Side-chain changes in a minibinder against an McjB C-terminal domain protein

The starting design is a 77-residue minibinder with three helices, modelled against the microcin J25-processing protein McjB C-terminal domain-containing protein from Bacillales. All structures and outcomes here come from computational prediction, not from an assay.

Target sequence: MKLLKRIKSFLFINNTTKLLFLEAYLFLAWARFIKSKKFSKVASFLGTQMGETTLSLDKANYKVLRDISQSVHIMSKYTFWESMCLVRAIAAMKMLERRNIESTIYLGTAKDEAGKLIAHAWTRSGPFYITGAEEMDRFVIVSKFAKRIERK

Starting design: MKPFRKPTESSEEIAQEFRNYVLERMKRLGIDESIIDDITLEIMLLMVKVGDPPKNWALIARFLKRKAEELRRAAAQ

Computed backbone of the complex, before any changes:
Amino acid sequence: MKLLKRIKSFLFINNTTKLLFLEAYLFLAWARFIKSKKFSKVASFLGTQMGETTLSLDKANYKVLRDISQSVHIMSKYTFWESMCLVRAIAAMKMLERRNIESTIYLGTAKDEAGKLIAHAWTRSGPFYITGAEEMDRFVIVSKFAKRIERK
Amino acid sequence: MKPFRKPTESSEEIAQEFRNYVLERMKRLGIDESIIDDITLEIMLLMVKVGDPPKNWALIARFLKRKAEELRRAAAQ
Repeated sequence: MKLLKRIKSFLFINNTTKLLFLEAYLFLAWARFIKSKKFSKVASFLGTQMGETTLSLDKANYKVLRDISQSVHIMSKYTFWESMCLVRAIAAMKMLERRNIESTIYLGTAKDEAGKLIAHAWTRSGPFYITGAEEMDRFVIVSKFAKRIERK
Repeated sequence: MKPFRKPTESSEEIAQEFRNYVLERMKRLGIDESIIDDITLEIMLLMVKVGDPPKNWALIARFLKRKAEELRRAAAQ
């Protein structure tokens, strides 16, 4: 029953949305591969360390921000691997970069109920959090990366 | 997609404790304090990458011991 509903839903969405879901899936896969790399390679992909991008919204980007956020969230449920917070943050950042939209990835820490340190990663573009916002309230930012777009 | 909101100020104690823990360990191991931002980033990526270790303080301690040995080896060349 649920599988048939999912097949029907996919068949009726427009081609632009289908391509966006495919892109999100591919970047989630790519991000999973990248996160396993050495520190220097991962850091170089994230952007400018300790930089931060603007909070201003280019209104032309509102729809694409929403669509990318939704596609990464939805498609992360359908990968055959667990798409952790860093994987989702990287995938969203790359999808935004391809569209010349800057973003900031945050890394934060908190303590769990047992006093053990835990960490979380999330992504912001303009005035919106694209991934990871549901958990971020309990974390303090320790590191951040700005992915800025070069004019030329 | 969620609108921007400020980080909580009540988290300041956790941030300071984390930074002090890292600095104290770096001093004990002879790691130059000037690279604390790089070390902090490596620790954060390690913690996010590993997921659910039994005790992240032990993970951080092991990482710093390995880094100190790596730096001593590089300096001996």

The binder's second helix lays L41, M44, L45, M47 and V48 across a largely hydrophobic target surface that includes F39, L107, A119 and V142. Its first helix lies alongside, reaching target L117, V140 and V142, and its third also meets target L117. The N-terminal loop forms backbone hydrogen bonds with target P127 and Y129. Each variant is compared with the baseline, meaning the best design up to that point.

1. I14R puts arginine in place of a first-helix isoleucine that rests against target A110. Predicted affinity rises sharply, and the variant becomes the baseline. R14 lies against target V140, while binder W57 gains contact with target K111 and a hydrogen bond to the backbone of target G115. Binder E17 loses its salt bridge to target K111, and binder M47 leaves target I118. The arginine forms no salt bridge with the target, so the benefit may come from its longer reach and a resettling of the interface.

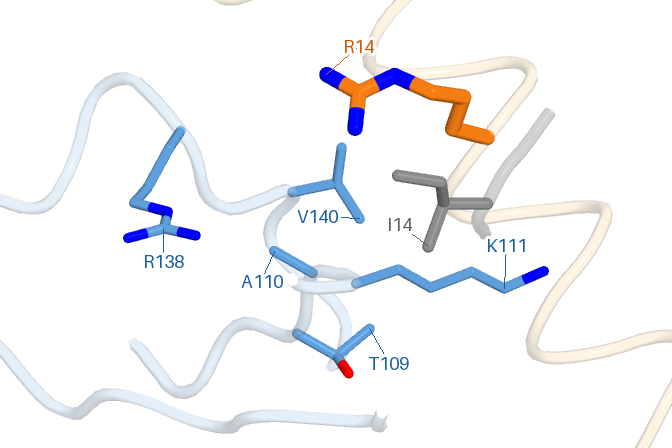
I14R is shown with the old side chain in gray, the new one in orange, and target residues including A110, K111 and V140 in blue. Only one of the repeated predictions is pictured each time, with dashes for its possible hydrogen bonds; the text follows the consensus of the predictions, so the two can differ.

2. M47A shortens a second-helix methionine that contacts target L117 and A119. Predicted binding is greatly reduced, so M47 stays. Alanine only grazes target A119, and binder W57 loses its hydrogen bond to target G115. The long nonpolar side chain is probably needed to fill the space between the helix and this target strand.

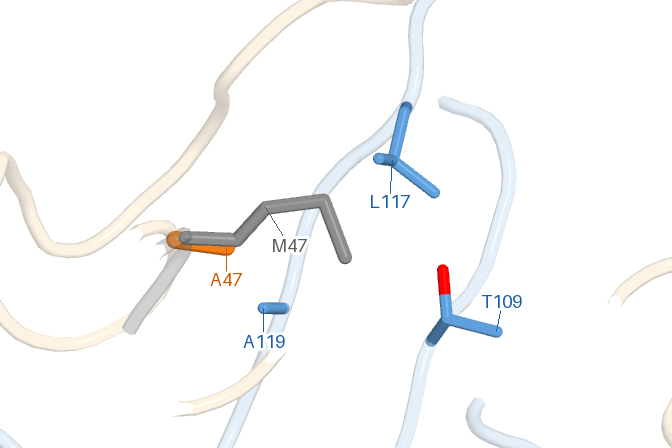
M47A is shown beside target T109, L117 and A119.

3. T40L and W57Y are made together. T40, in the second helix, has only marginal contact with target V142 and S143; W57, in the third, touches target K111 and L117 and bonds to the G115 backbone. Predicted binding is improved, and both changes enter the baseline. L40 now sits against target V142, while Y57 keeps only the L117 contact. Binder D37 gains a backbone hydrogen bond to target Q49, and binder P53 meets target K116. Leucine plausibly suits the nonpolar valine better than threonine does, but neither change can be credited alone.

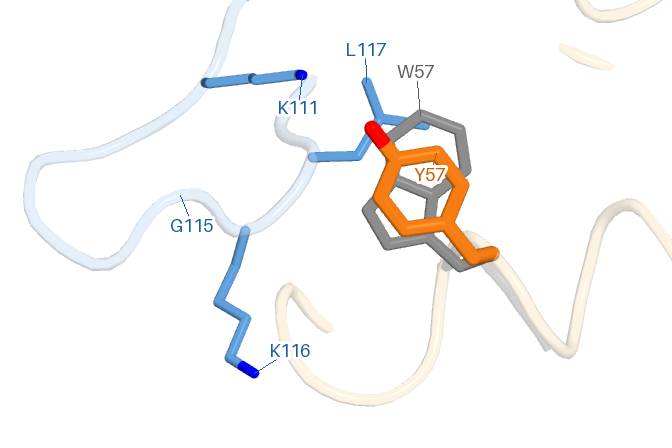
W57Y is shown with target K111, G115, K116 and L117.

4. M44N places a polar amide in the second helix, where methionine lies across target L107, G108, T109 and V142. Predicted affinity falls steeply, and the baseline stands. N44 still touches target L107 and V142 and hydrogen-bonds to the G108 backbone, but it no longer reaches T109. The new bond apparently cannot repay the lost hydrophobic packing and the cost of taking an amide out of water.

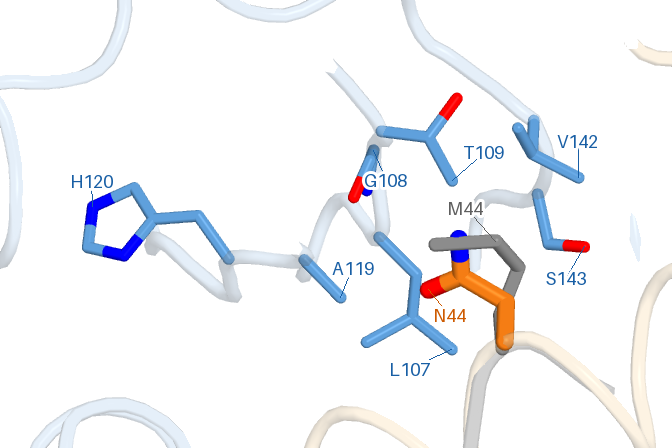
M44N is shown among target residues including L107, G108, T109 and V142.

5. L45R introduces a charge at a second-helix leucine nestled against target F39, V42 and L107. The result is a large drop in predicted affinity, and leucine is retained. Arginine keeps target F39 and V42 and bonds to the backbone of target K35, but loses L107. This greasy patch is likely a poor setting for a charged group.

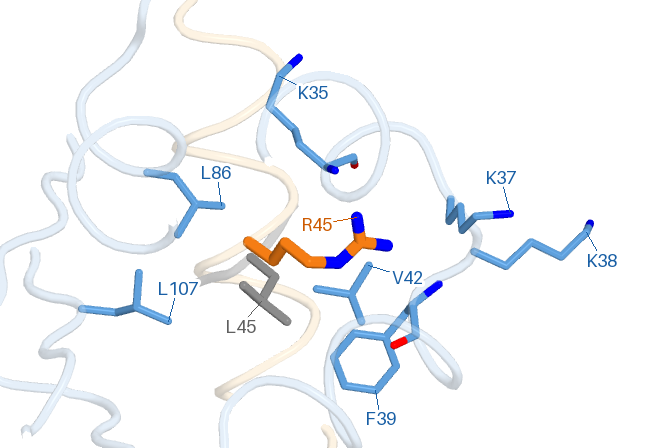
L45R is shown with target residues including K35, F39, V42 and L107.

6. P3A and F18M alter a loop proline that skims target P127, F128 and Y129, and a first-helix phenylalanine that contacts target T109, L117 and V142. Predicted binding is much reduced, and neither change is kept. The variant cannot be placed reliably on the target, so its contacts offer no explanation. Loss of the proline's rigidity, the aromatic ring, or both could be responsible.

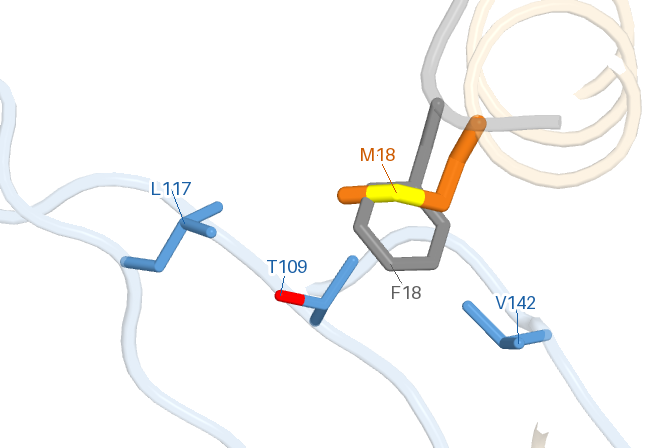
F18M is shown with target T109, L117 and V142.

7. F18L exchanges the same ring, set against target T109, L117 and V142, for a smaller branched side chain. Predicted affinity falls, leaving the baseline as it is. Leucine retains only target T109, and binder L40 also loses its contact with target V142. Hydrophobicity alone seems insufficient here, probably because the site needs the ring's breadth to span it.

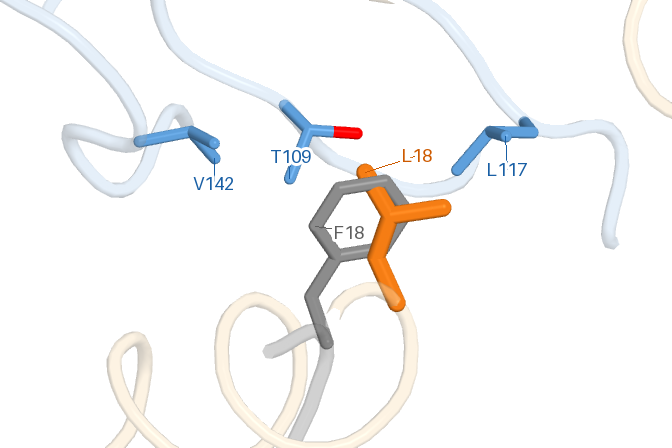
F18L is shown next to target T109, L117 and V142.

8. M44D substitutes aspartate for the methionine that covers target L107, G108, T109 and V142. Predicted binding is strongly reduced, and M44 remains. Like asparagine, aspartate bonds to the target G108 backbone and loses T109, although it still touches the other partners. Together the two variants suggest that this site favors a long nonpolar side chain over a short polar one, charged or not.

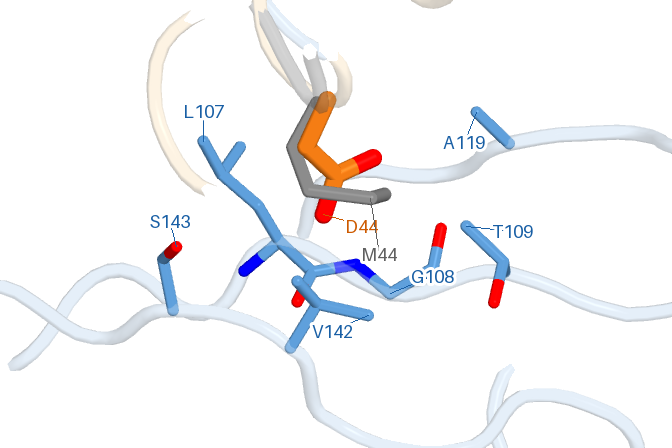
M44D is shown among target residues including L107, G108, T109 and V142.

9. K49D reverses the charge of a second-helix lysine that hydrogen-bonds to the backbone of target K35. Predicted binding is essentially unchanged, and the baseline keeps lysine. D49 forms a salt bridge with target K35 instead. One polar interaction appears to replace another of similar worth, as can happen where water competes for both.

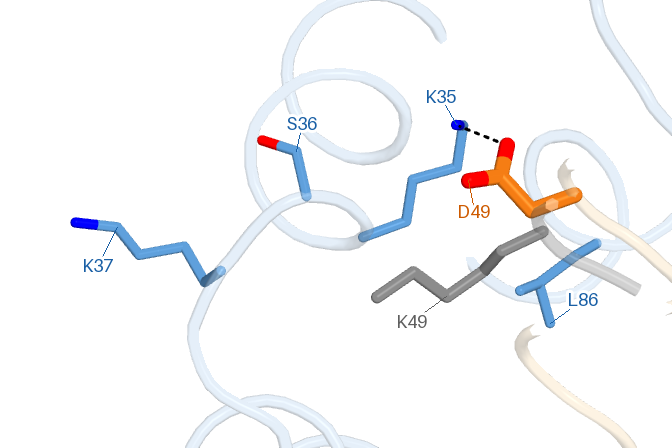
K49D is shown with target K35, S36, K37 and L86.

10. L40D and P53A replace the leucine against target V142 and a loop proline that rests on target K116 and I118. Predicted affinity declines, so the pair is set aside. D40 still contacts target V142, whereas A53 only brushes target K116, L117 and I118. A carboxylate beside valine and a looser loop are both plausible costs, and this variant does not separate them.

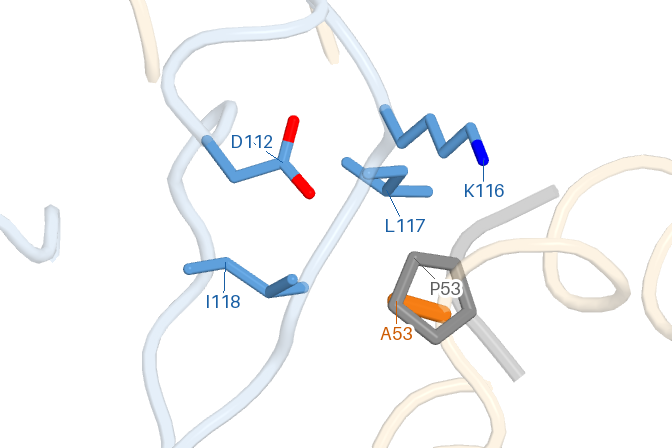
P53A is shown with target D112, K116, L117 and I118.

11. F18S puts a small polar residue in place of the ring that spans target T109, L117 and V142. Predicted affinity falls a long way, and phenylalanine stays. Serine scarcely reaches the target, and a new contact between binder Y21 and target L117 evidently does not compensate. The loss is larger than with leucine, consistent with a need for nonpolar bulk at position 18.

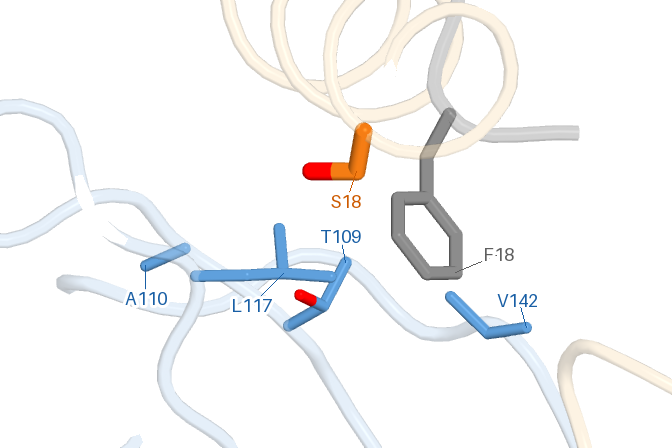
F18S is shown beside target T109, A110, L117 and V142.

12. V48L and Y57E change a second-helix valine touching target L86, A119 and H120, and the tyrosine on target L117. Predicted binding stays about level, and neither is carried forward. L48 extends to target L107 and A121 as well, while E57 largely lets go of target L117. A gain may offset a loss, or both changes may matter little.

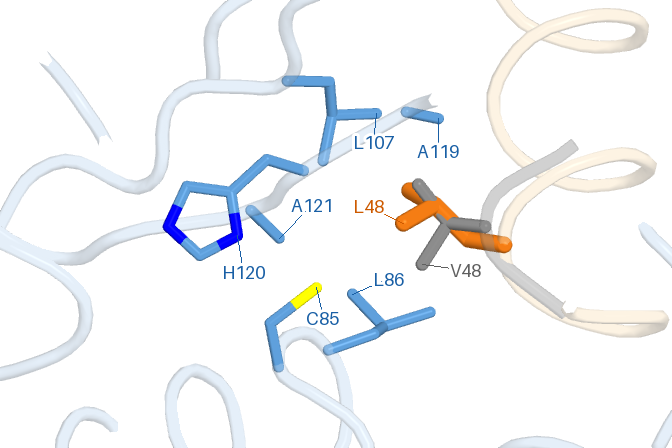
V48L is shown with target residues including L86, L107, A119, H120 and A121.

13. L41A trims a second-helix leucine that contacts target F39, Q49, S143 and F145. Predicted affinity rises, and this variant becomes the baseline. Alanine keeps target F39 and F145 and gives up the polar Q49 and S143. No new contact explains the gain, though the smaller side chain may relieve crowding and let the helix sit more comfortably.

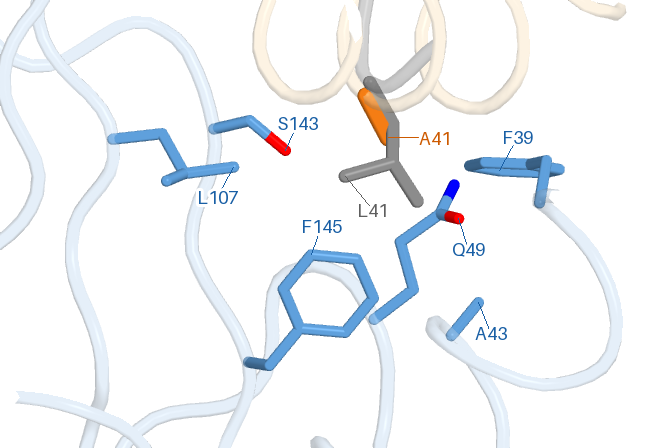
L41A is shown among target residues including F39, Q49, S143 and F145.

14. S11L enlarges a first-helix serine that lightly touches target F139 and V140. Predicted binding is reduced, so serine is kept. Leucine does settle against target V140, while binder M1 loses its contact with target S69. The local contacts do not account for the decline, although added bulk might shift the binder's seating.

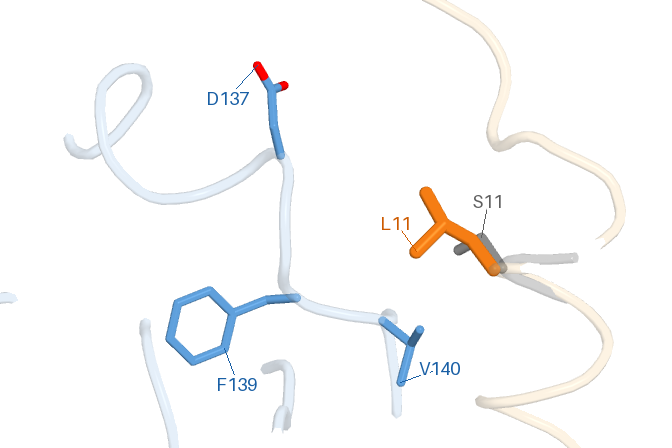
S11L is shown with target D137, F139 and V140.

15. R5V and Y57T replace a loop arginine that forms a salt bridge with target D137 and the tyrosine lying on target L117. There is no clear shift in predicted affinity, and the baseline holds. V5 lacks the salt bridge but makes a backbone hydrogen bond to target Y129, and T57 hardly meets target L117. Neither replaced side chain seems essential, though compensation within the pair is possible.

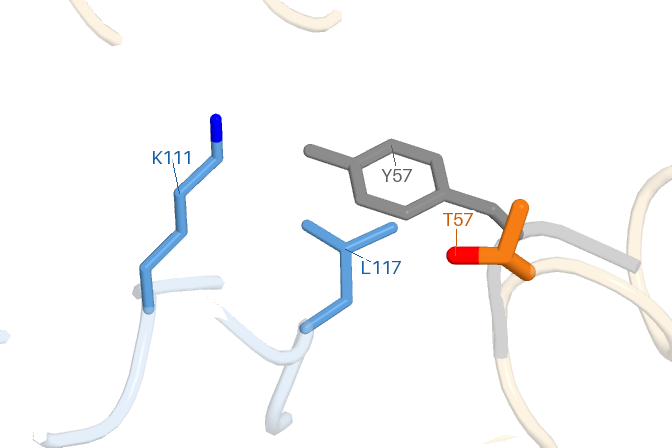
Y57T is shown beside target K111 and L117.

16. V48L is made alone, at a valine that touches target A119 and H120 in the current baseline. Predicted binding is about the same, and valine remains. Leucine adds target L86 and binder M44 gains target A119, while binder P53 loses target K116. The site appears to accept a slightly larger hydrophobic residue without rewarding it.

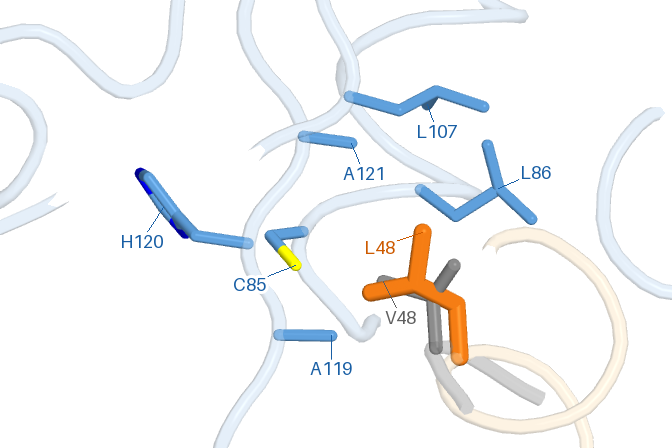
V48L is shown with target residues including L86, A119 and H120.

The best design overall is variant 13, which carries I14R, T40L, L41A and W57Y. Its predicted binding is greatly improved over the start, and its interface is modelled with confidence.

Final design: MKPFRKPTESSEERAQEFRNYVLERMKRLGIDESIIDDILAEIMLLMVKVGDPPKNYALIARFLKRKAEELRRAAAQ

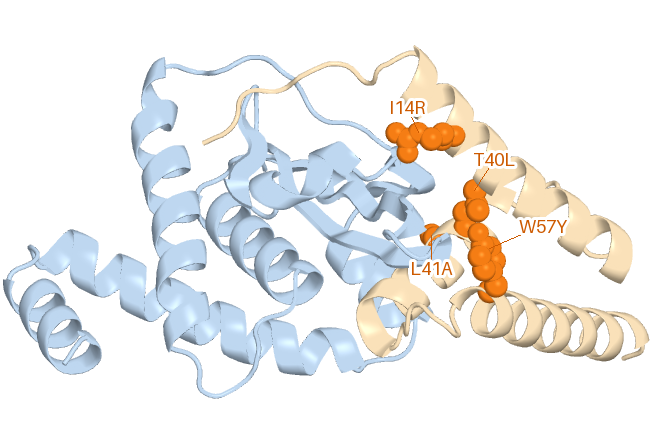
The final complex is shown with the target in pale blue, the binder in pale orange, and side chains that differ from the start as orange spheres.

The predictions favor a binder whose interface is carried by large nonpolar side chains. These are an aromatic ring at position 18 across target T109, L117 and V142; methionine at 44 over target L107 to T109; leucine at 45 against target F39, V42 and L107; and methionine at 47 beside target L117 and A119. Around this core they favor arginine at binder position 14, alanine at 41, and serine over leucine at 11. Binder L40 and P53 are worth retaining, although the evidence comes only from paired changes. Position 48 accepts valine or leucine, 49 accepts lysine or aspartate, and 5 and 57 appear tolerant in the pairs tried. The changes to avoid are those that shrink the core residues or make them polar or charged, even where the replacement gains a hydrogen bond to the target's backbone.